The binding site on the target, a WYL domain-containing protein from Oscillospiraceae, poses a problem of mixed chemistry. Positively charged arginines lie among leucines and tyrosines, so a binder must cover greasy surface without stranding charged groups away from water. Our starting point is a 92-residue minibinder.

Target sequence: MRPKTRIRYTTRGDIVRVDQIDGRHYPVLAFCTADGRQITSRVRTSLPLEQVLNPRLTQRFLQRPLPICNVLVRYCPGDPWDFYAAYL

Starting binder: SKAKLKASKKLGKEAAKEFGVSVESIGVSLKNYMKDRSYVMENEKIVFAIYDFLKSLSDSDVDEAEKIAKENGIEVSDDNVKIVIVYVILNA

A model of the two together, with the target as the first chain:
């Protein structure tokens, strides 16, 4: 589900690592905002891959070498830690 | 089965409508990717429509689409599987 009501800019970033907490996997995105800020963060909600993707696709995602490049990211310019990404 | 994937194809058409893109434009982007795996989809609305559609699929739909892809000689890898699945279902 896509967040509403806030203006979002679009950029491309990398998944630079995947944190493992209690057996669940949390991608960490690195991207640069339009005004030059470098953001390296998990999505603010911190949803694990296992909750976002089905189990089969999660396993395939975890086999990909890092970084996973050219990930589409939508962020709030006034609060860039409020972002979401397409895990394709 | 093909009949199973027709219901999932409808969800893809609904995702296209939600993001304000045509199913045809999604199809062109998918075909470009299938012809050249280095192709980068520039239209953000198409990318998010594909991602939203992918998230709506059941495990069995994913399995069936991957099976059909392999039966048709389409290469499937960890990097491309999501795009391939969407391609197969929208062409069901």
């Amino acid at each position: 589900m896509r967040p509403k009501t806030r203006i979002r800019y679009t950029t491309r970033g990398d998944i630079v690592r995947v944190d493992q907490i209690d057996g669940r996997h949390y991608p960490v995105l690195a991207f640069c905002t339009a005004d030059g800020r470098q953001i390296t963060s998990r999505v603010r909600t911190s949803l694990p891959l296992e909750q976002v993707l089905n189990p089969r696709l999660t396993q395939r995602f975890l086999q990909r070498p890092l970084p996973i490049c050219n990930v589409l990211v939508r962020y709030c310019p006034g609060d860039p830690w409020d972002f979401y990404a397409a895990y394709l | 089965s093909k009949a199973k994937l027709k219901a999932s194809k409808k969800l893809g058409k609904e995702a296209a409508k939600e993001f304000g893109v045509s199913v045809e434009s999604i199809g062109v982007s998918l075909k470009n990717y299938m012809k050249d795996r280095s192709y980068v989809m520039e239209n953000e609305k198409i990318v998010f429509a594909i991602y939203d559609f992918l998230k709506s699929l059941s495990d069995s739909d994913v399995d069936e689409a991957e099976k059909i892809a392999k039966e048709n000689g389409i290469e499937v890898s960890d990097d491309n599987v999501k795009i391939v699945i969407v391609y197969v279902i929208l062409n069901a």

Every structure here is predicted, and every verdict on binding is computed from those structures rather than measured. Each mutant is built on the baseline, the best design so far, and compared with it. Residues belong to the binder unless marked as the target's.

## Mutant 1

Problem: What does S38N+I83P, in a loop and helix 5, do to binding?

Solution: It is predicted to diminish binding. Position 38 has no steady contact before or after, while P83 loses the light touch of I83 on target L88. Proline lacks a backbone NH and may disturb the helix.

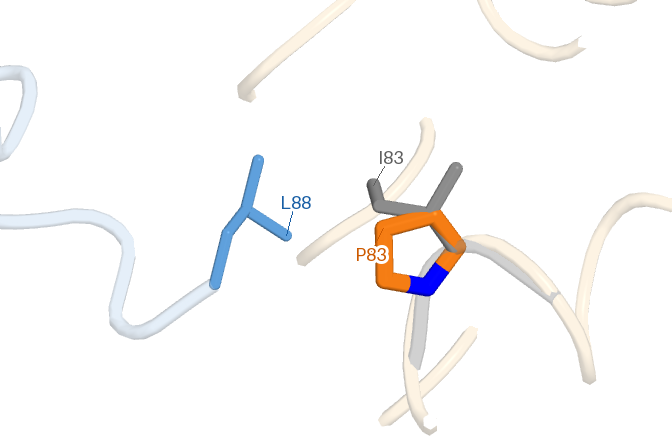
I83P beside target L88, with the old side chain gray, the new one orange and target residues blue. Each close-up shows one of several predicted models, with close polar atoms joined by dashes; the description keeps to bonds found in a majority of the models.

## Mutant 2

Problem: How does S8A+M41F, in helix 1 and a loop, compare?

Solution: It scores below the baseline. Position 8 stays out of contact. The backbone hydrogen bond at 41 moves from target R12 to target Y84, and E44 stops packing against target T10 and L72, suggesting that the larger ring displaces its neighbors.

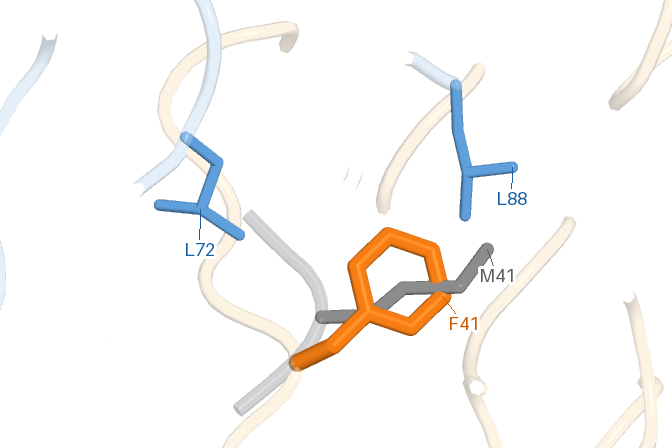
M41F with target L72 and L88, the old binder overlaid on the new pose.

## Mutant 3

Problem: What follows from introducing two aromatics with E44W+S58F?

Solution: The pair is computed to be highly unfavorable, and no reliable complex emerges. E44 had hydrogen-bonded to target T10 and packed against it and target L72; S58 only grazed target N54. Either ring may be too bulky.

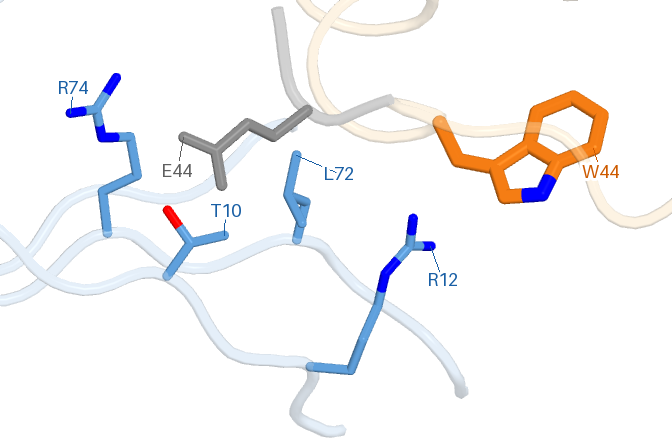
E44W overlaid on the baseline pose, with target T10, R12, L72 and R74.

## Mutant 4

Problem: How does helix 5 respond to V81L+I83M?

Solution: This mutant is predicted to boost binding and becomes the baseline. L81 keeps valine's contacts with target L57 and R60, while M83 rests against target L88, which isoleucine only brushed. Longer reach and better helix propensity may both contribute. Hydrogen bonds also appear with target N54 and R56, but they did so in mutant 1 too.

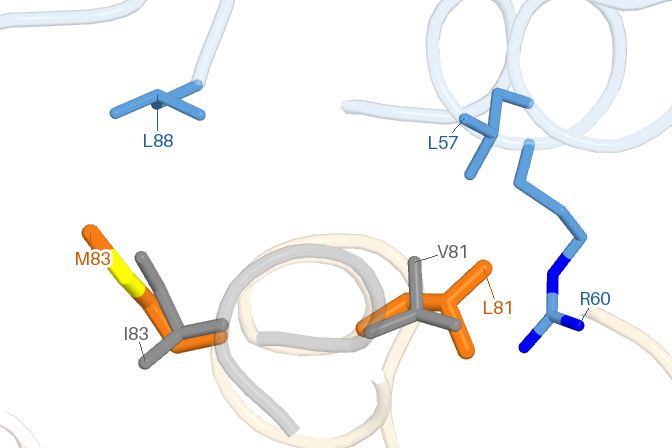
V81L+I83M with target L57, R60 and L88.

## Mutant 5

Problem: What happens to an acidic loop under D78E+D79S?

Solution: The result is computed to be unfavorable. E78 preserves the salt bridge to target R60 and shifts its packing from target Q63 to R64. Neutral S79 gives up the salt bridge to target R64, the likelier cost.

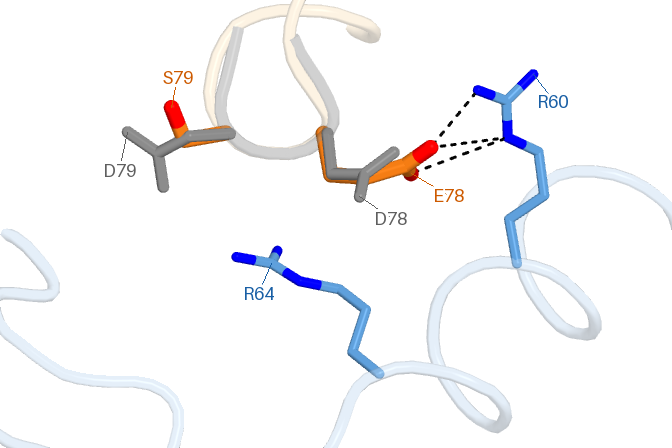
D78E+D79S with target R60 and R64, the old binder overlaid on the new pose.

## Mutant 6

Problem: Where does E42D+F48I, in a loop and helix 3, stand?

Solution: It scores below the baseline. F48 had lain against target L72, R74, Y84 and A86, whereas I48 holds no steady contact. The binder shifts, and position 42 exchanges a faint touch on target R12 for a backbone hydrogen bond to target R74. That probably cannot replace a broad aromatic face.

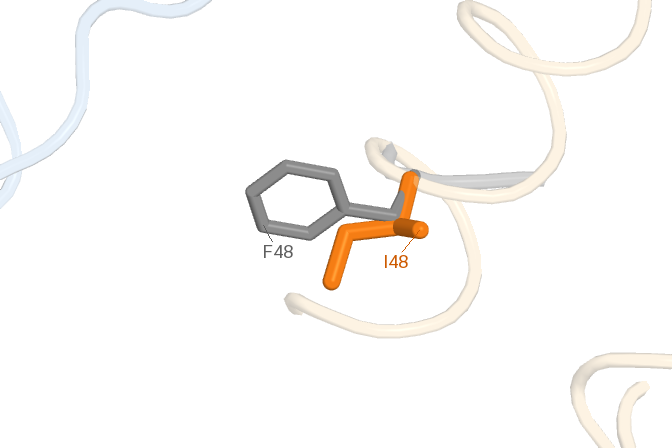
F48I, the old binder overlaid on the new pose, with no target residue near enough to draw.

## Mutant 7

Problem: What comes of exchanging hydrophobic side chains in F19M+L54F?

Solution: The exchange is predicted to diminish binding sharply, leaving no trustworthy pose. F19 only skimmed target R2, and L54 target L57 and L88. Such marginal contacts do not explain the loss; disturbed packing within the binder is one possibility.

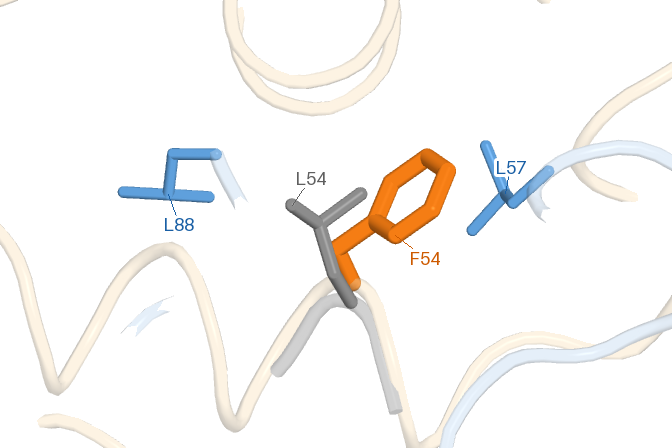
L54F overlaid on the baseline pose, with target L57 and L88.

## Mutant 8

Problem: How do the new charges of E18R+Y51E fare?

Solution: Predicted binding is essentially unchanged, so the baseline stays. Position 18 remains out of contact. Position 51 trades packing on target A86, Y87 and L88 for a salt bridge to target R44. As the binder shifts, Y33 and Y39 engage target Y87 and E44 leaves target T10, so gains and losses appear to cancel.

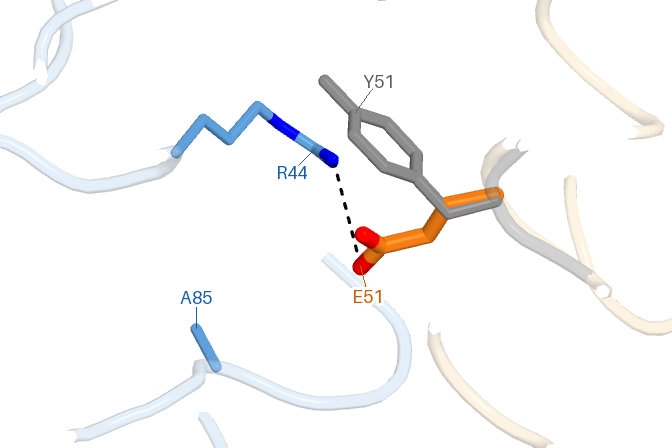
Y51E with target R44 and A85, the old binder overlaid on the new pose.

## Mutant 9

Problem: What does trimming helix 3 with E44D+L54G do?

Solution: It scores above the baseline, and both replacements are kept. The binder settles differently: position 44 leaves target T10 and L72, and D44 forms salt bridges with target R8 and R74, hydrogen-bonds to target Y84 and packs against target P3 and Y84. A carboxylate shared between two arginines is a plausible gain. G54 only brushes target V52, L53 and N54, but may make room for the shift.

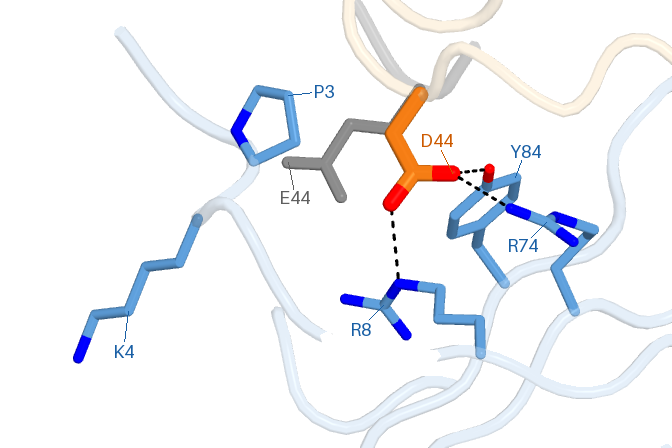
E44D with target P3, K4, R8, R74 and Y84, the old binder overlaid on the new pose.

## Mutant 10

Problem: In this pose, what is the effect of M41F+D44E?

Solution: The effect is computed to be strongly unfavorable. E44 keeps the salt bridge to target R8 but loses the one to target R74 and the hydrogen bond to target Y84. F41 abandons target Y87 for target Y84 and A86. Aspartate's shorter reach seems to fit better, though M41F also featured in mutant 2 and may share the blame.

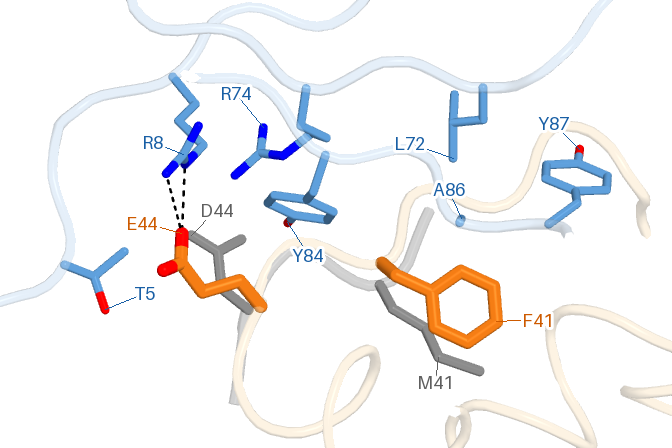
M41F+D44E with target T5, R8, L72, R74, Y84, A86 and Y87.

## Mutant 11

Problem: How does R37K+G54L, which restores the starting leucine, perform?

Solution: It is predicted to diminish binding. Position 37 has no steady contact either way. L54, like glycine, scarcely meets the target, yet V47 loses target A86 and Y51 loses target V52. The added bulk may hold helix 3 away.

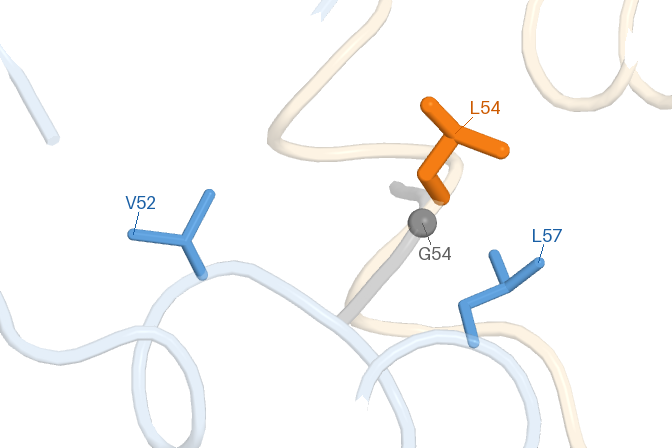
G54L with target V52 and L57.

## Mutant 12

Problem: What do the loop replacements S38A+E42Y bring?

Solution: They score far below the baseline, with no dependable pose. S38 lightly touched target R12, while E42 packed against target R74 and hydrogen-bonded to it through the backbone. Tyrosine may crowd this spot, and it removes a negative charge beside an arginine.

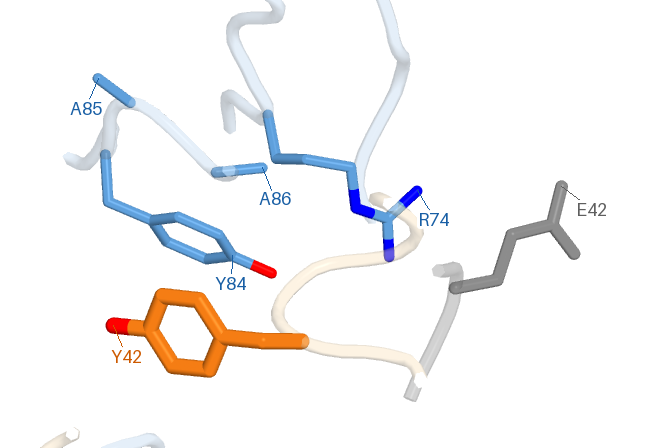
E42Y overlaid on the baseline pose, with target R74, Y84, A85 and A86.

## Mutant 13

Problem: What is the outcome of F48Y+D79R?

Solution: It is predicted to diminish binding greatly. Y48 retains phenylalanine's contacts with target P3 and Y84. R79, however, replaces the salt bridge to target R64 with a like charge that hardly reaches it. Charge reversal is the likelier cause, consistent with mutant 5.

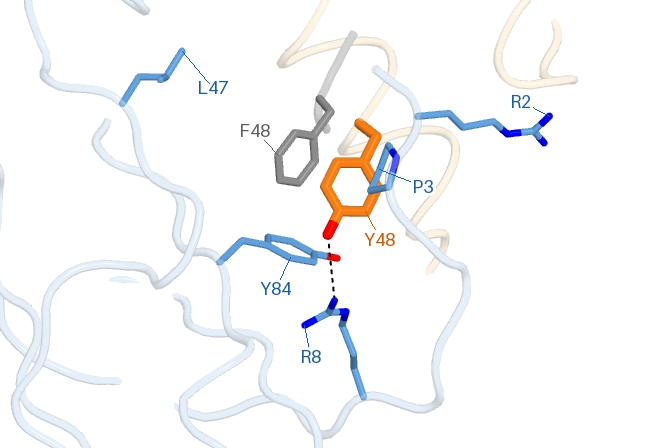
F48Y with target R2, P3, R8, L47 and Y84.

## Mutant 14

Problem: How does helix 3 take F48I+K55R?

Solution: The mutant scores far below the baseline. R55 keeps lysine's packing on target Q51 and V52 and adds a hydrogen bond to the backbone of target Q51. I48 loses target P3 and Y84, again suggesting that isoleucine cannot stand in for the ring.

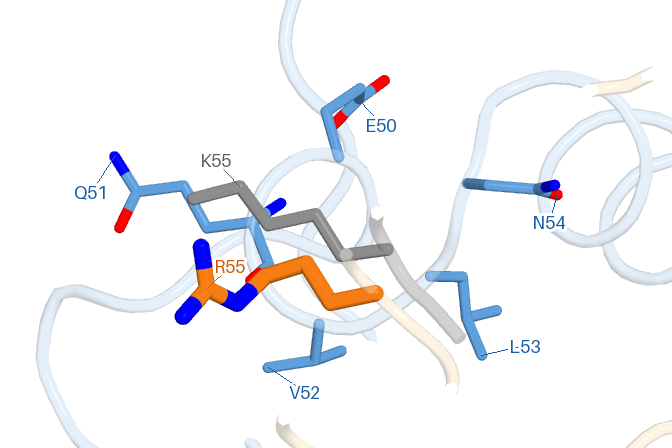
K55R with target E50, Q51, V52, L53 and N54.

## Mutant 15

Problem: What about F48L+D59N, in helices 3 and 4?

Solution: These replacements are computed to be unfavorable. L48 reaches target P3 but not Y84. N59 keeps aspartate's contacts with target R56 but drops its hydrogen bond to target N54. Either loss could matter.

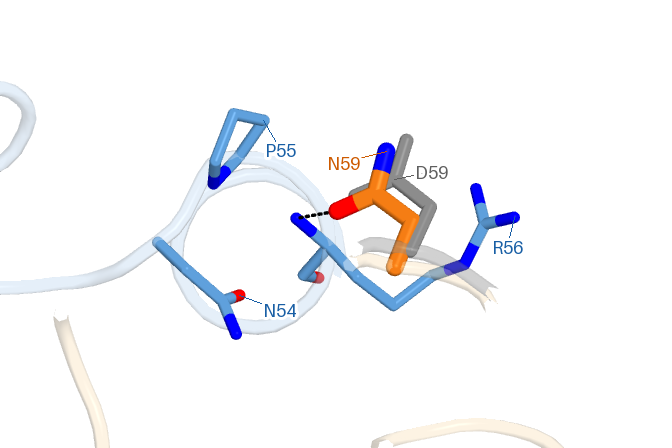
D59N with target N54, P55 and R56.

## Mutant 16

Problem: What results from shrinking two side chains with Y51A+D59S?

Solution: The pair is predicted to boost binding and joins the baseline. A51 only grazes target V52, giving up tyrosine's packing on target V52 and A86 and its hydrogen bond to the backbone of target A85. S59 still packs against target R56 but loses the hydrogen bonds to target N54 and R56. Meanwhile, the G54 backbone bonds to target N54, and K82 gains target Y87. Closer seating is possible, though the contacts alone do not explain the gain. The lost bond at 59 now looks a weaker explanation for mutant 15.

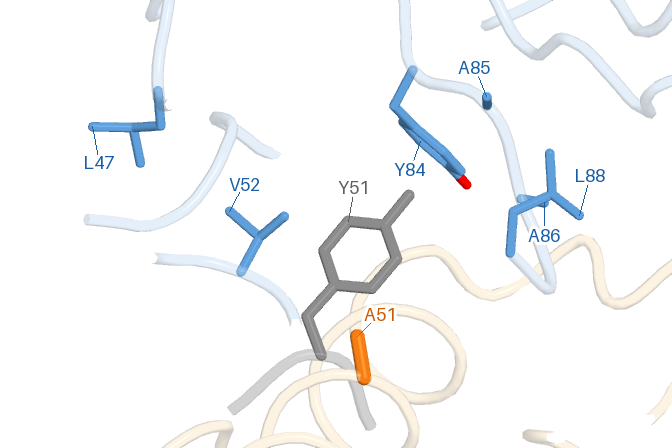
Y51A with target L47, V52, Y84, A85, A86 and L88.

## Mutant 17

Problem: How are the aromatics of D78Y+M83F received?

Solution: They are computed to be very unfavorable, and no credible complex forms. D78 had packed against target R64 with a backbone hydrogen bond, and M83 lay against target Y87. Rigid rings may fit poorly where a small acid and a flexible chain sat.

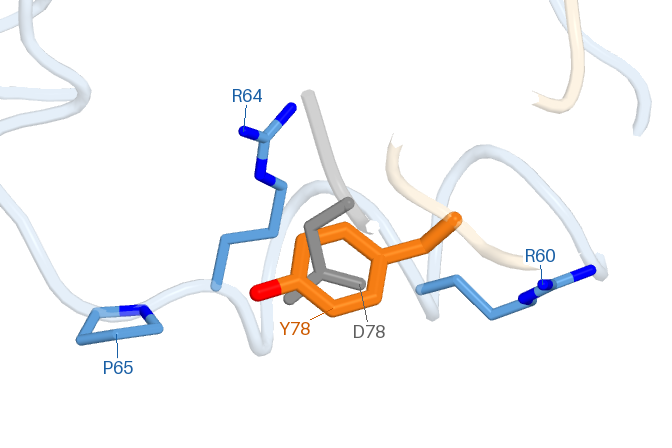
D78Y with target R60, R64 and P65.

## Mutant 18

Problem: What does F19Q+E66D, in helices 1 and 4, do?

Solution: It scores far below the baseline. D66 retains the salt bridge to target R60. Q19 hydrogen-bonds to target R74, whereas F19 only skimmed target R2. The binder shifts, and Y33 and Y39 release target Y87. Together with mutant 7, this hints that F19 supports the binder's own fold.

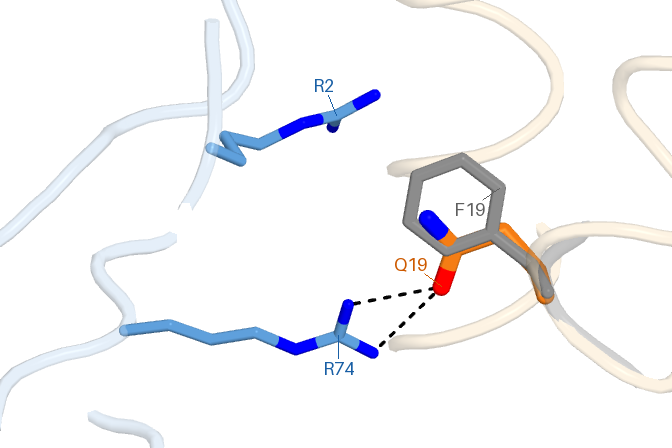
F19Q with target R2 and R74, the old binder overlaid on the new pose.

## What the target wants

The best design is mutant 16, which carries E44D+Y51A+L54G+D59S+V81L+I83M. It scores far above the start, with a confidently predicted interface.

Final binder: SKAKLKASKKLGKEAAKEFGVSVESIGVSLKNYMKDRSYVMENDKIVFAIADFGKSLSSSDVDEAEKIAKENGIEVSDDNLKMVIVYVILNA

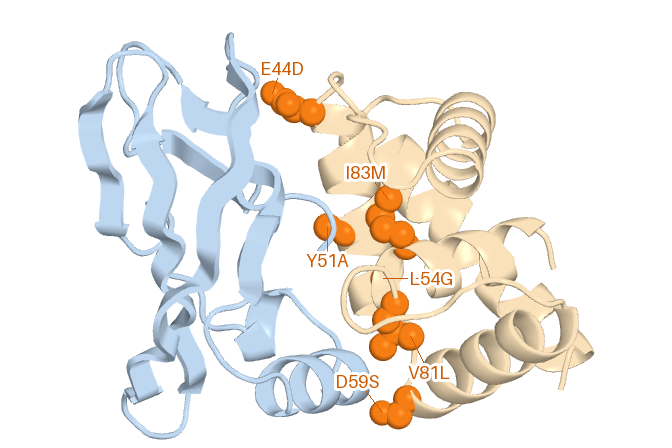
The final complex, target pale blue and binder pale orange, with side chains that differ from the start as orange spheres.

The predictions favor acids facing the target's arginines: a short D44 between target R8 and R74, and D63, E66 and D79 opposite target R56, R60 and R64, respectively. They also favor hydrophobic cover: F48 on target P3 and Y84, L81 on target L57, and Y33, M41 and M83 around target Y87. Small residues at 51, 54 and 59 appear to suit the fit.

Designs fare worse in the predictions when they remove the charge at 79, replace F48 or F19, put proline in helix 5, or introduce rings at 41, 42, 44, 54, 58, 78 or 83. Because all replacements came in pairs, each preference for a single position remains an inference.